A minibinder and its variants against a bacterial Pleckstrin homology domain

We began with a minibinder of 74 residues that set its first helix and the face of a small sheet against a helix and adjoining loop of its target, a bacterial Pleckstrin homology domain-containing protein from Oxalobacteraceae. Every structure and binding outcome I describe was computed, and none was measured.

The target sequence: MPVLELTDEALTIRLTLWEKLASFQGNVRIPLRHVRGATDDDGFRGTALGLRAPGTGVPGVISAGTYHKGGDRQFVFMTRGRQPLVIELQDEKWARVILGVPDARAMATRINALAMVPA

The starting design: HPEVEEDIDADEFDRIQERAMRIVDANPNVTVWWEILGARDGIIRKDLVLFDAATGVTTRRRFRMRATEEELRQ

Computed backbone of the complex, before any changes:
Amino acid sequence: MPVLELTDEALTIRLTLWEKLASFQGNVRIPLRHVRGATDDDGFRGTALGLRAPGTGVPGVISAGTYHKGGDRQFVFMTRGRQPLVIELQDEKWARVILGVPDARAMATRINALAMVPA
Amino acid sequence: HPEVEEDIDADEFDRIQERAMRIVDANPNVTVWWEILGARDGIIRKDLVLFDAATGVTTRRRFRMRATEEELRQ
């Protein structure tokens, strides 16, 4: 499970070796001023992510990697039984990050409280 | 198939993966993935596989990497 670390300066996503292999991505650090906002997405479906390259996708199990939809590059790490957290970004190579977390609403509330620009 | 197995550490692994991702970003017909050959005694053997759909060509580079027991757990 990717670990999301949140400070008053940055949002950091830390990956284990196996998560880096599955997603084809290293650890990610995003300055909070580059975070536009966060929301939970109870209606999330893997097929709504667009084209994946590279990464790992097993329907109903895992969606991990870089996904391209509507000209947007998205970093995705979703596993079965986790809630979708969507983090919208600016001034980054990704337009958004989508992570499976235990409590997406609580995490979205924390991110929005620390970000300078309300969603 | 690769004749040489390259020894890499964690920093080299990150750089290799970043370079491969830049190739994918620049070339819409190219995709990459890892194929795990084995994980034993703290050593991971894996192939970086690159497929170019425009040419049908697959290339492979084979790596060995030492990982601590902690790095192998989730």
């Amino acid at each position: 499970m990717p670990v999301l670390e949140l400070t008053d300066e940055a949002l950091t996503i830390r990956l284990t070796l196996w998560e880096k292999l599955a997603s084809f991505q290293g650890n990610v650090r995003i300055p909070l001023r580059h975070v536009r906002g966060a929301t939970d997405d109870d209606g999330f479906r893997g097929t709504a992510l667009g084209l994946r390259a590279p990464g790992t996708g097993v329907p109903g199990v895992i969606s991990a990697g870089t996904y391209h939809k509507g000209g947007d590059r998205q970093f995705v790490f979703m596993t079965r039984g986790r809630q979708p957290l969507v983090i919208e970004l600016q001034d980054e190579k990704w337009a958004r990050v989508i992570l499976g977390v235990p409590d997406a609403r609580a995490m979205a509330t924390r991110i929005n409280a620390l970000a300078m620009v309300p969603a | 198939h690769p004749e040489v197995e390259e020894d890499i550490d964690a920093d080299e692994f990150d750089r290799i993966q970043e370079r491969a991702m830049r190739i994918v970003d620049a070339n819409p017909n190219v995709t990459v993935w890892w194929e795990i050959l084995g994980a034993r005694d703290g050593i991971i053997r894996k192939d970086l596989v690159l497929f170019d759909a425009a040419t049908g060509v697959t290339t492979r580079r084979r790596f060995r990497m030492r990982a601590t027991e902690e790095e192998l757990r989730q």

The target offered a hydrophobic patch made of Leu17, Trp18 and Leu21 on the helix, Phe24 in the loop and Pro54 on a strand. The binder surrounded target Phe24 with Gln17, Ala20 and Met21 from its first helix and Val32, Trp34 and Leu48 from its sheet, while its Phe13, Ile44 and Leu72 lay against the target helix. Salt bridges joined binder Asp14 to target Lys20 and binder Asp25 to target Arg73. Each design was made from, and compared with, the best one so far, which I will call the template.

Introduced together into this binder, Phe13Val and Val32Trp were a setback for predicted binding. In the template, Phe13 rested on target Leu17, Lys20 and Leu21, and Val32 met target Phe24 and Pro54. The variant could not be placed reliably on the target, so its contacts were unknown. Valine may have covered too little at one site, or tryptophan crowded the other, but this design could not separate the two.

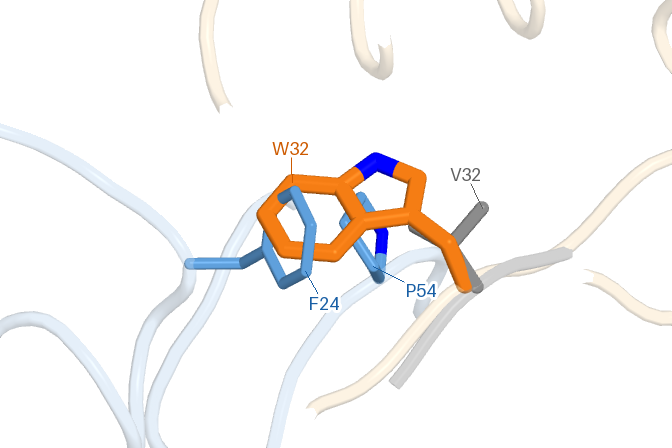
Val32Trp overlaid on the template's pose, with the old side chain in gray, the new one in orange, and target Phe24 and Pro54 in blue. The close-ups each come from a single predicted structure, whose polar contacts are dashed; the text goes by what most predictions agree on, which may be fewer bonds.

With Leu72Lys on the binder, predicted affinity decreased relative to the template. This leucine, in the second helix, had leaned on target Trp18. No dependable binding geometry emerged for the variant, but a charged lysine was plausibly a poorer partner for that ring than a branched hydrocarbon.

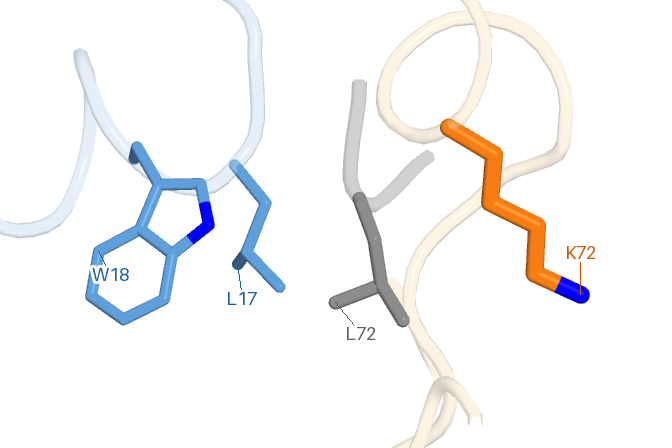
Leu72Lys beside target Leu17 and Trp18.

After Met21Arg, the binder showed a loss in computed affinity. Methionine had reached from the first helix to target Phe24 and Pro54. Where arginine would sit remained uncertain, so I can only suggest that its length and positive charge were hard to accommodate beside those nonpolar rings.

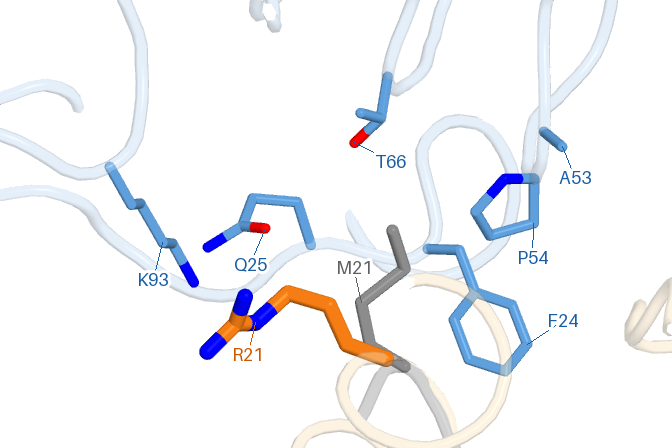
Met21Arg laid onto the template's pose, with target Phe24, Gln25, Ala53, Pro54, Thr66 and Lys93.

Binding after Ile44Val was predicted to be weaker. Ile44, on the binder's second strand, had touched target Leu17 and Trp18, and the variant gave no trustworthy complex. Valine keeps the branching that suits a strand but is a carbon shorter, so it may have fallen short of the target helix.

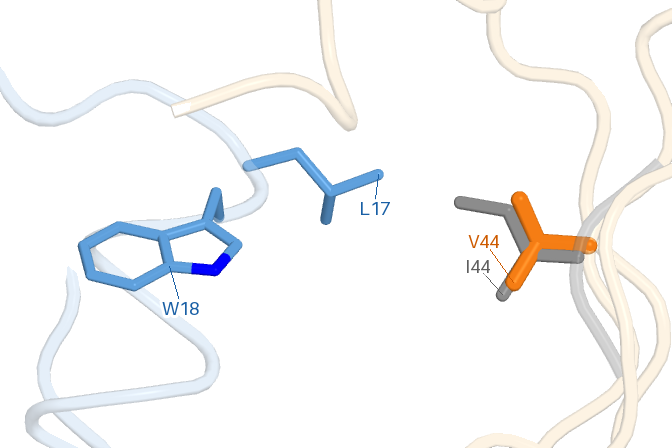
Ile44Val with target Leu17 and Trp18.

In the presence of Phe13Leu and Val32Met, modelled binding appeared diminished. Both mutations kept hydrophobic character, yet the binder's placement became unreliable. Leucine may have been too small to replace the ring over target Leu17, Lys20 and Leu21, or methionine too long for the space by target Phe24 and Pro54. Neither was tested alone.

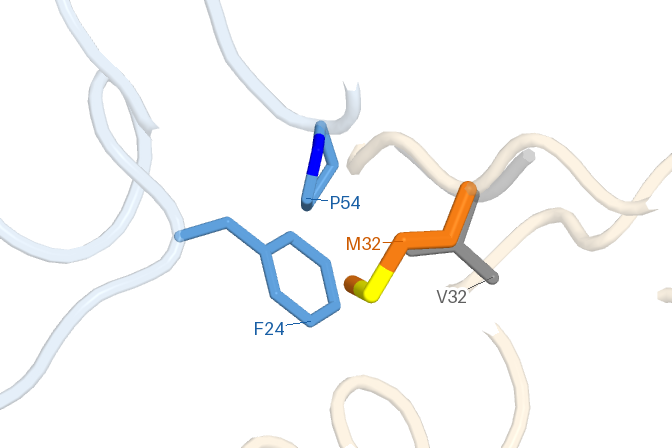
Val32Met superimposed on the template's pose, near target Phe24 and Pro54.

Introducing Val24Met was a setback for predicted binding. The binder's Val24, on the first helix, had only grazed target Pro54. A longer side chain might have extended that contact, but no convincing arrangement was found, and the contacts did not explain the loss.

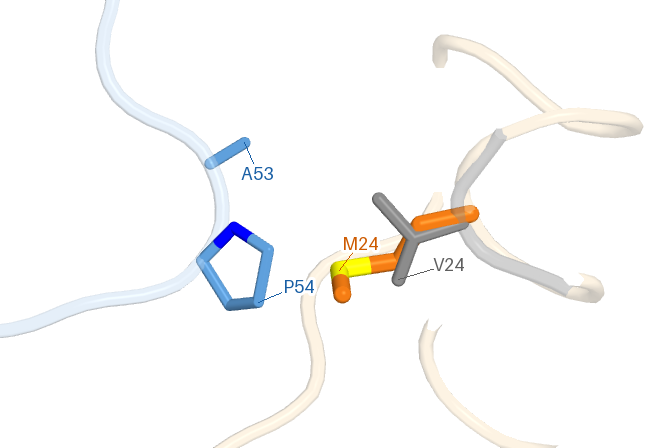
Val24Met laid onto the template's pose, with target Ala53 and Pro54.

With Met21Asn on the binder, predicted affinity increased relative to the template. Methionine had made nonpolar contact with target Phe24 and Pro54. Asparagine gave up the proline, stayed against Phe24 and added a hydrogen bond to that residue's backbone. Since arginine had fared worse here, polarity alone was unlikely to be the answer. A short, neutral amide seemed to have the reach to meet the target loop's backbone. This design became the template.

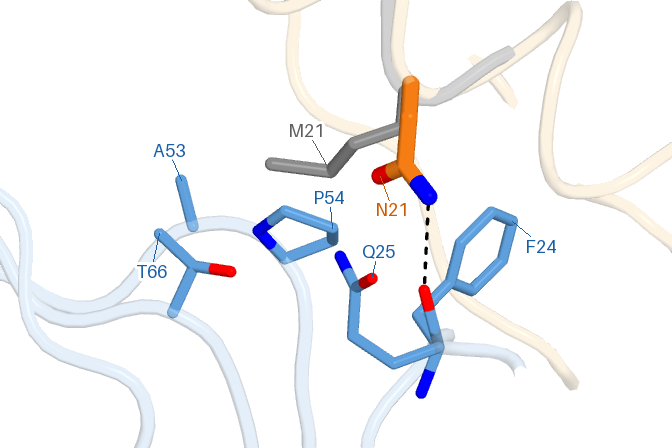
Met21Asn among target Phe24, Gln25, Ala53, Pro54 and Thr66.

After Phe13Trp, the binder showed a large loss in predicted affinity. Phenylalanine had fitted against target Leu17, Lys20 and Leu21, whereas the tryptophan design could not be positioned with any certainty. Being aromatic was evidently not enough, and the larger double ring may have been too bulky for this site.

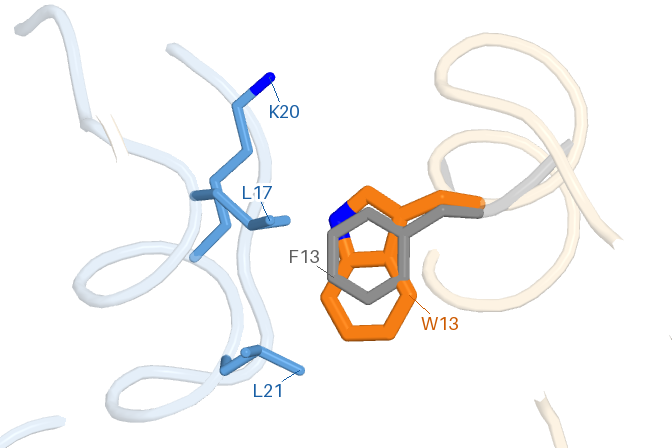
Phe13Trp overlaid on the template's pose, with target Leu17, Lys20 and Leu21.

Binding after Leu48Tyr was computed to be much weaker. Leu48, on the binder's second strand, formed part of the wall around target Phe24. We had no reliable structure for the variant, but tyrosine could have taken space that the target's ring needed, or buried a hydroxyl without a partner.

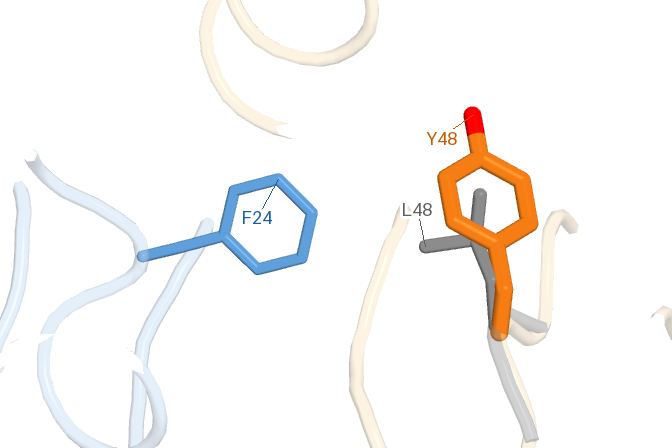
Leu48Tyr laid onto the template's pose, next to target Phe24.

In the presence of Val32Gly, predicted binding appeared greatly enhanced. Valine, on the first strand, had pressed against target Phe24 and Pro54, and glycine hardly reached either. Elsewhere, binder Gln17 gained contact with target Gln25 and binder Asp25 gained a salt bridge to target Lys93, although binder Asn21 lost its packing against target Phe24. Glycine is usually costly in a strand, but my reading is that removing the side chain let the target settle more favorably against the first helix. The mutation joined Met21Asn in the template.

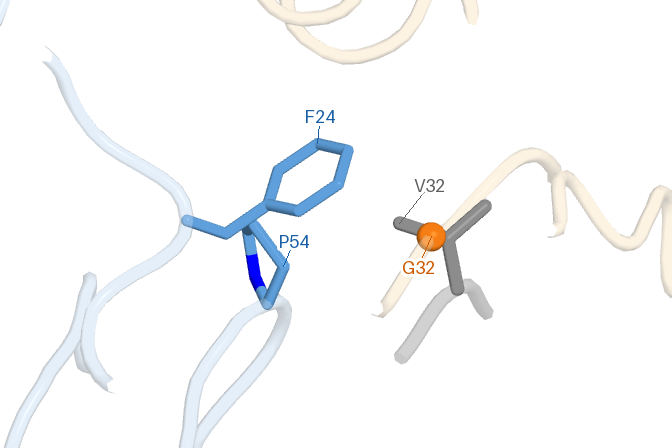
Val32Gly with target Phe24 and Pro54.

Introduced into this template, Asp25Gly was a severe setback for predicted binding. The aspartate had formed salt bridges with target Arg73 and Lys93, and without it no credible complex emerged. Glycine removed the negative charge and may also have loosened the first helix, so either effect could have contributed.

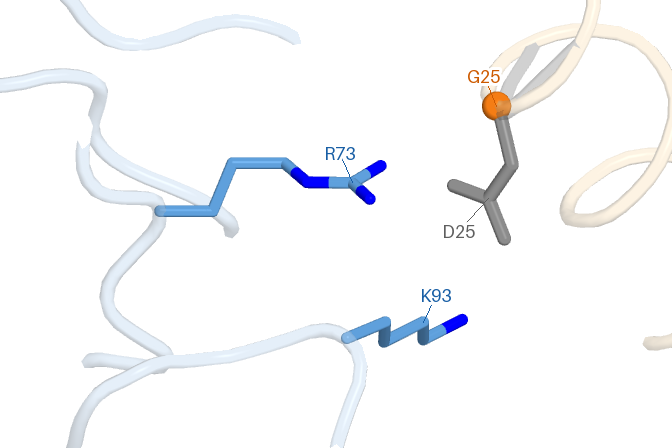
Asp25Gly superimposed on the template's pose, with target Arg73 and Lys93.

With Asp25His and Gln74Phe on the binder, computed affinity decreased sharply. Gln74, at the binder's tip, had no steady partner, while Asp25 paired with target Arg73 and Lys93. The variant's placement was unresolved. I suspect the missing negative charge, given the glycine result, but the terminal phenylalanine could have shared the blame.

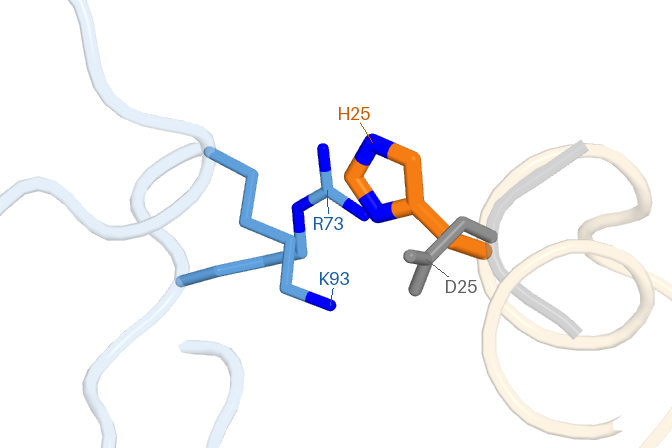
Asp25His laid onto the template's pose, facing target Arg73 and Lys93.

After Gly32Ile, the binder showed a large loss in modelled affinity. Glycine had lightly brushed target Phe24 and Pro54, and isoleucine only skimmed target Pro54 and Gly55, but the rest of the interface shifted. Binder Asn21 and Val24 gained contact with target Pro54 and Ala53, respectively, and binder Asp25 formed a hydrogen bond to target His68. Meanwhile, binder Phe13 lost target Leu17, binder Gln17 lost target Gln25, and the salt bridge from binder Asp14 to target Lys20 broke. Bulk at position 32 seemed to tip the binder, drawing one end of its first helix toward the target at the expense of the other.

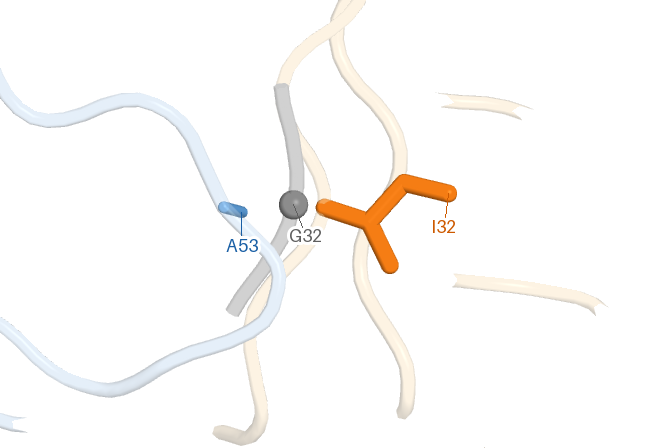
Gly32Ile near target Ala53, with the old binder laid onto the new pose.

Binding after Leu50Phe was predicted to be about the same. Both side chains, on the second strand, made only glancing contact with target Phe24. The position seemed peripheral enough to accept a ring without profiting from it, and the template kept its leucine.

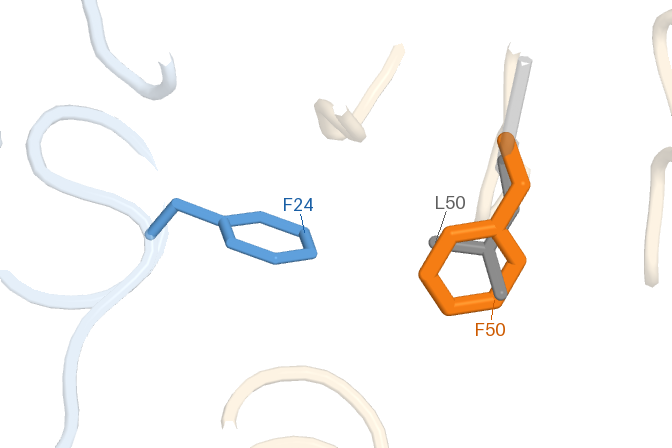
Leu50Phe with target Phe24.

In the presence of Ile44Leu and Ala67Leu, predicted binding appeared enhanced. In the template, Ile44 on the second strand and Ala67 in a loop were by now scarcely in touch with target Leu17. Both new leucines lay against target Trp18. Binder Glu71 also gained contact with target Leu17 and a backbone hydrogen bond to Trp18, and binder Gln74 came to rest on that same tryptophan. Enclosing the large ring more fully probably helped, though neither mutation could be credited alone. Both were carried into the template.

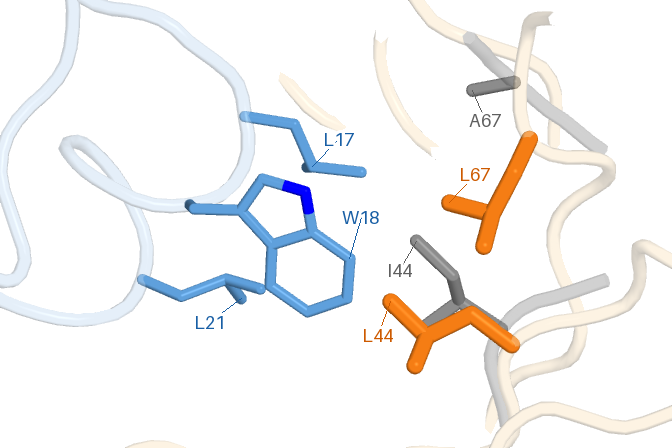
Ile44Leu and Ala67Leu with target Leu17, Trp18 and Leu21.

Introducing Gln17Ser was a setback for computed binding. In this template, the glutamine made a hydrogen bond to the backbone of target Phe24 and lay along both that residue and target Gln25. Serine held no consistent contact, presumably because it was too short to span the gap. New contacts from binder Asn21 to target Phe24 and from binder Ile36 to target Leu21 apparently did not compensate.

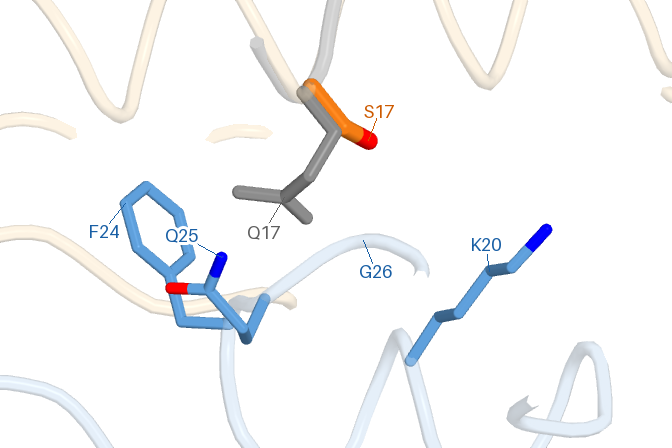
Gln17Ser with target Lys20, Phe24, Gln25 and Gly26.

With Glu71Ile on the binder, predicted affinity roughly matched that of the template. Isoleucine, in the second helix, kept the contact with target Leu17, but the backbone hydrogen bond to target Trp18 disappeared, and binder Leu67 and Gln74 came away from that ring. In exchange, Gln74 formed a hydrogen bond to the backbone of target Leu17, and binder Ile36 met target Leu21. The gains and losses seemed to cancel, and the template kept its glutamate.

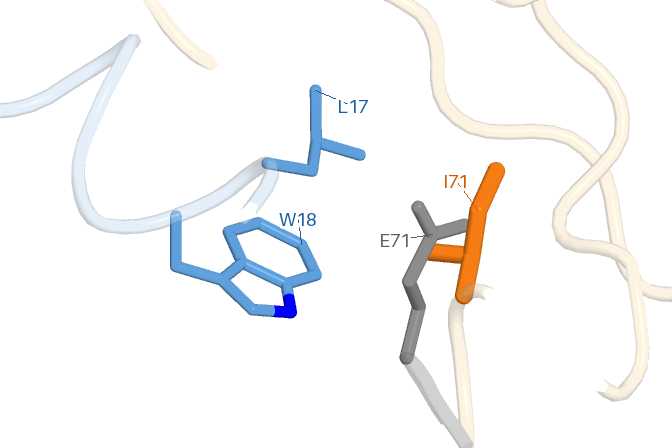
Glu71Ile beside target Leu17 and Trp18.

The best design overall therefore carried Met21Asn, Val32Gly, Ile44Leu and Ala67Leu. It was predicted to bind far better than the starting design, and its interface was modelled with confidence.

Its sequence: HPEVEEDIDADEFDRIQERANRIVDANPNVTGWWEILGARDGILRKDLVLFDAATGVTTRRRFRMRLTEEELRQ

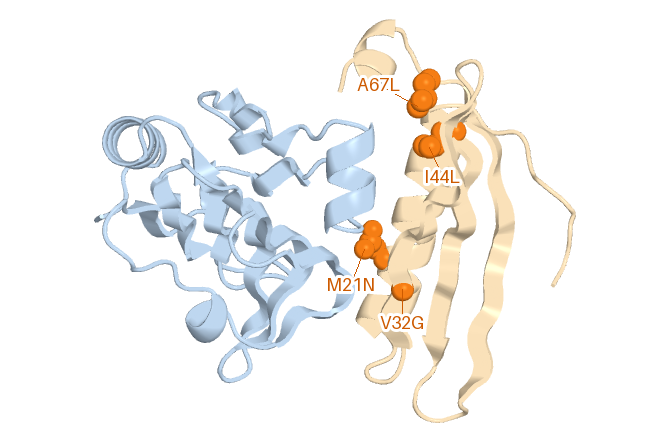
The whole final complex, with the target in pale blue, the binder in pale orange and the side chains that differ from the start as orange spheres.

So what did this target want from a binder? Along the target helix, the predictions favored well-fitted hydrophobic cover: phenylalanine at binder position 13 over target Leu17, Lys20 and Leu21, and leucines at 44 and 67, taken as a pair, against target Trp18. Around target Phe24, they favored a pocket lined by binder Ala20, Trp34 and Leu48, with glycine leaving room at 32. They also favored neutral amides, binder Gln17 and Asn21, that could reach the target loop's backbone, and acidic side chains at the flanks, with binder Asp25 facing target Arg73 and Lys93 and binder Asp14 facing target Lys20. The case for binder Asp14, Ala20 and Trp34 rested on contacts alone, as they were never varied.

The predictions argued against extra bulk at binder positions 13, 24, 32 and 48, shorter side chains at 17 and 44, positive charge at 21 and 72, and giving up the aspartate at 25. Above all, they favored leaving space beside target Phe24 and Pro54, where less contact at one position came with a better fit across the interface.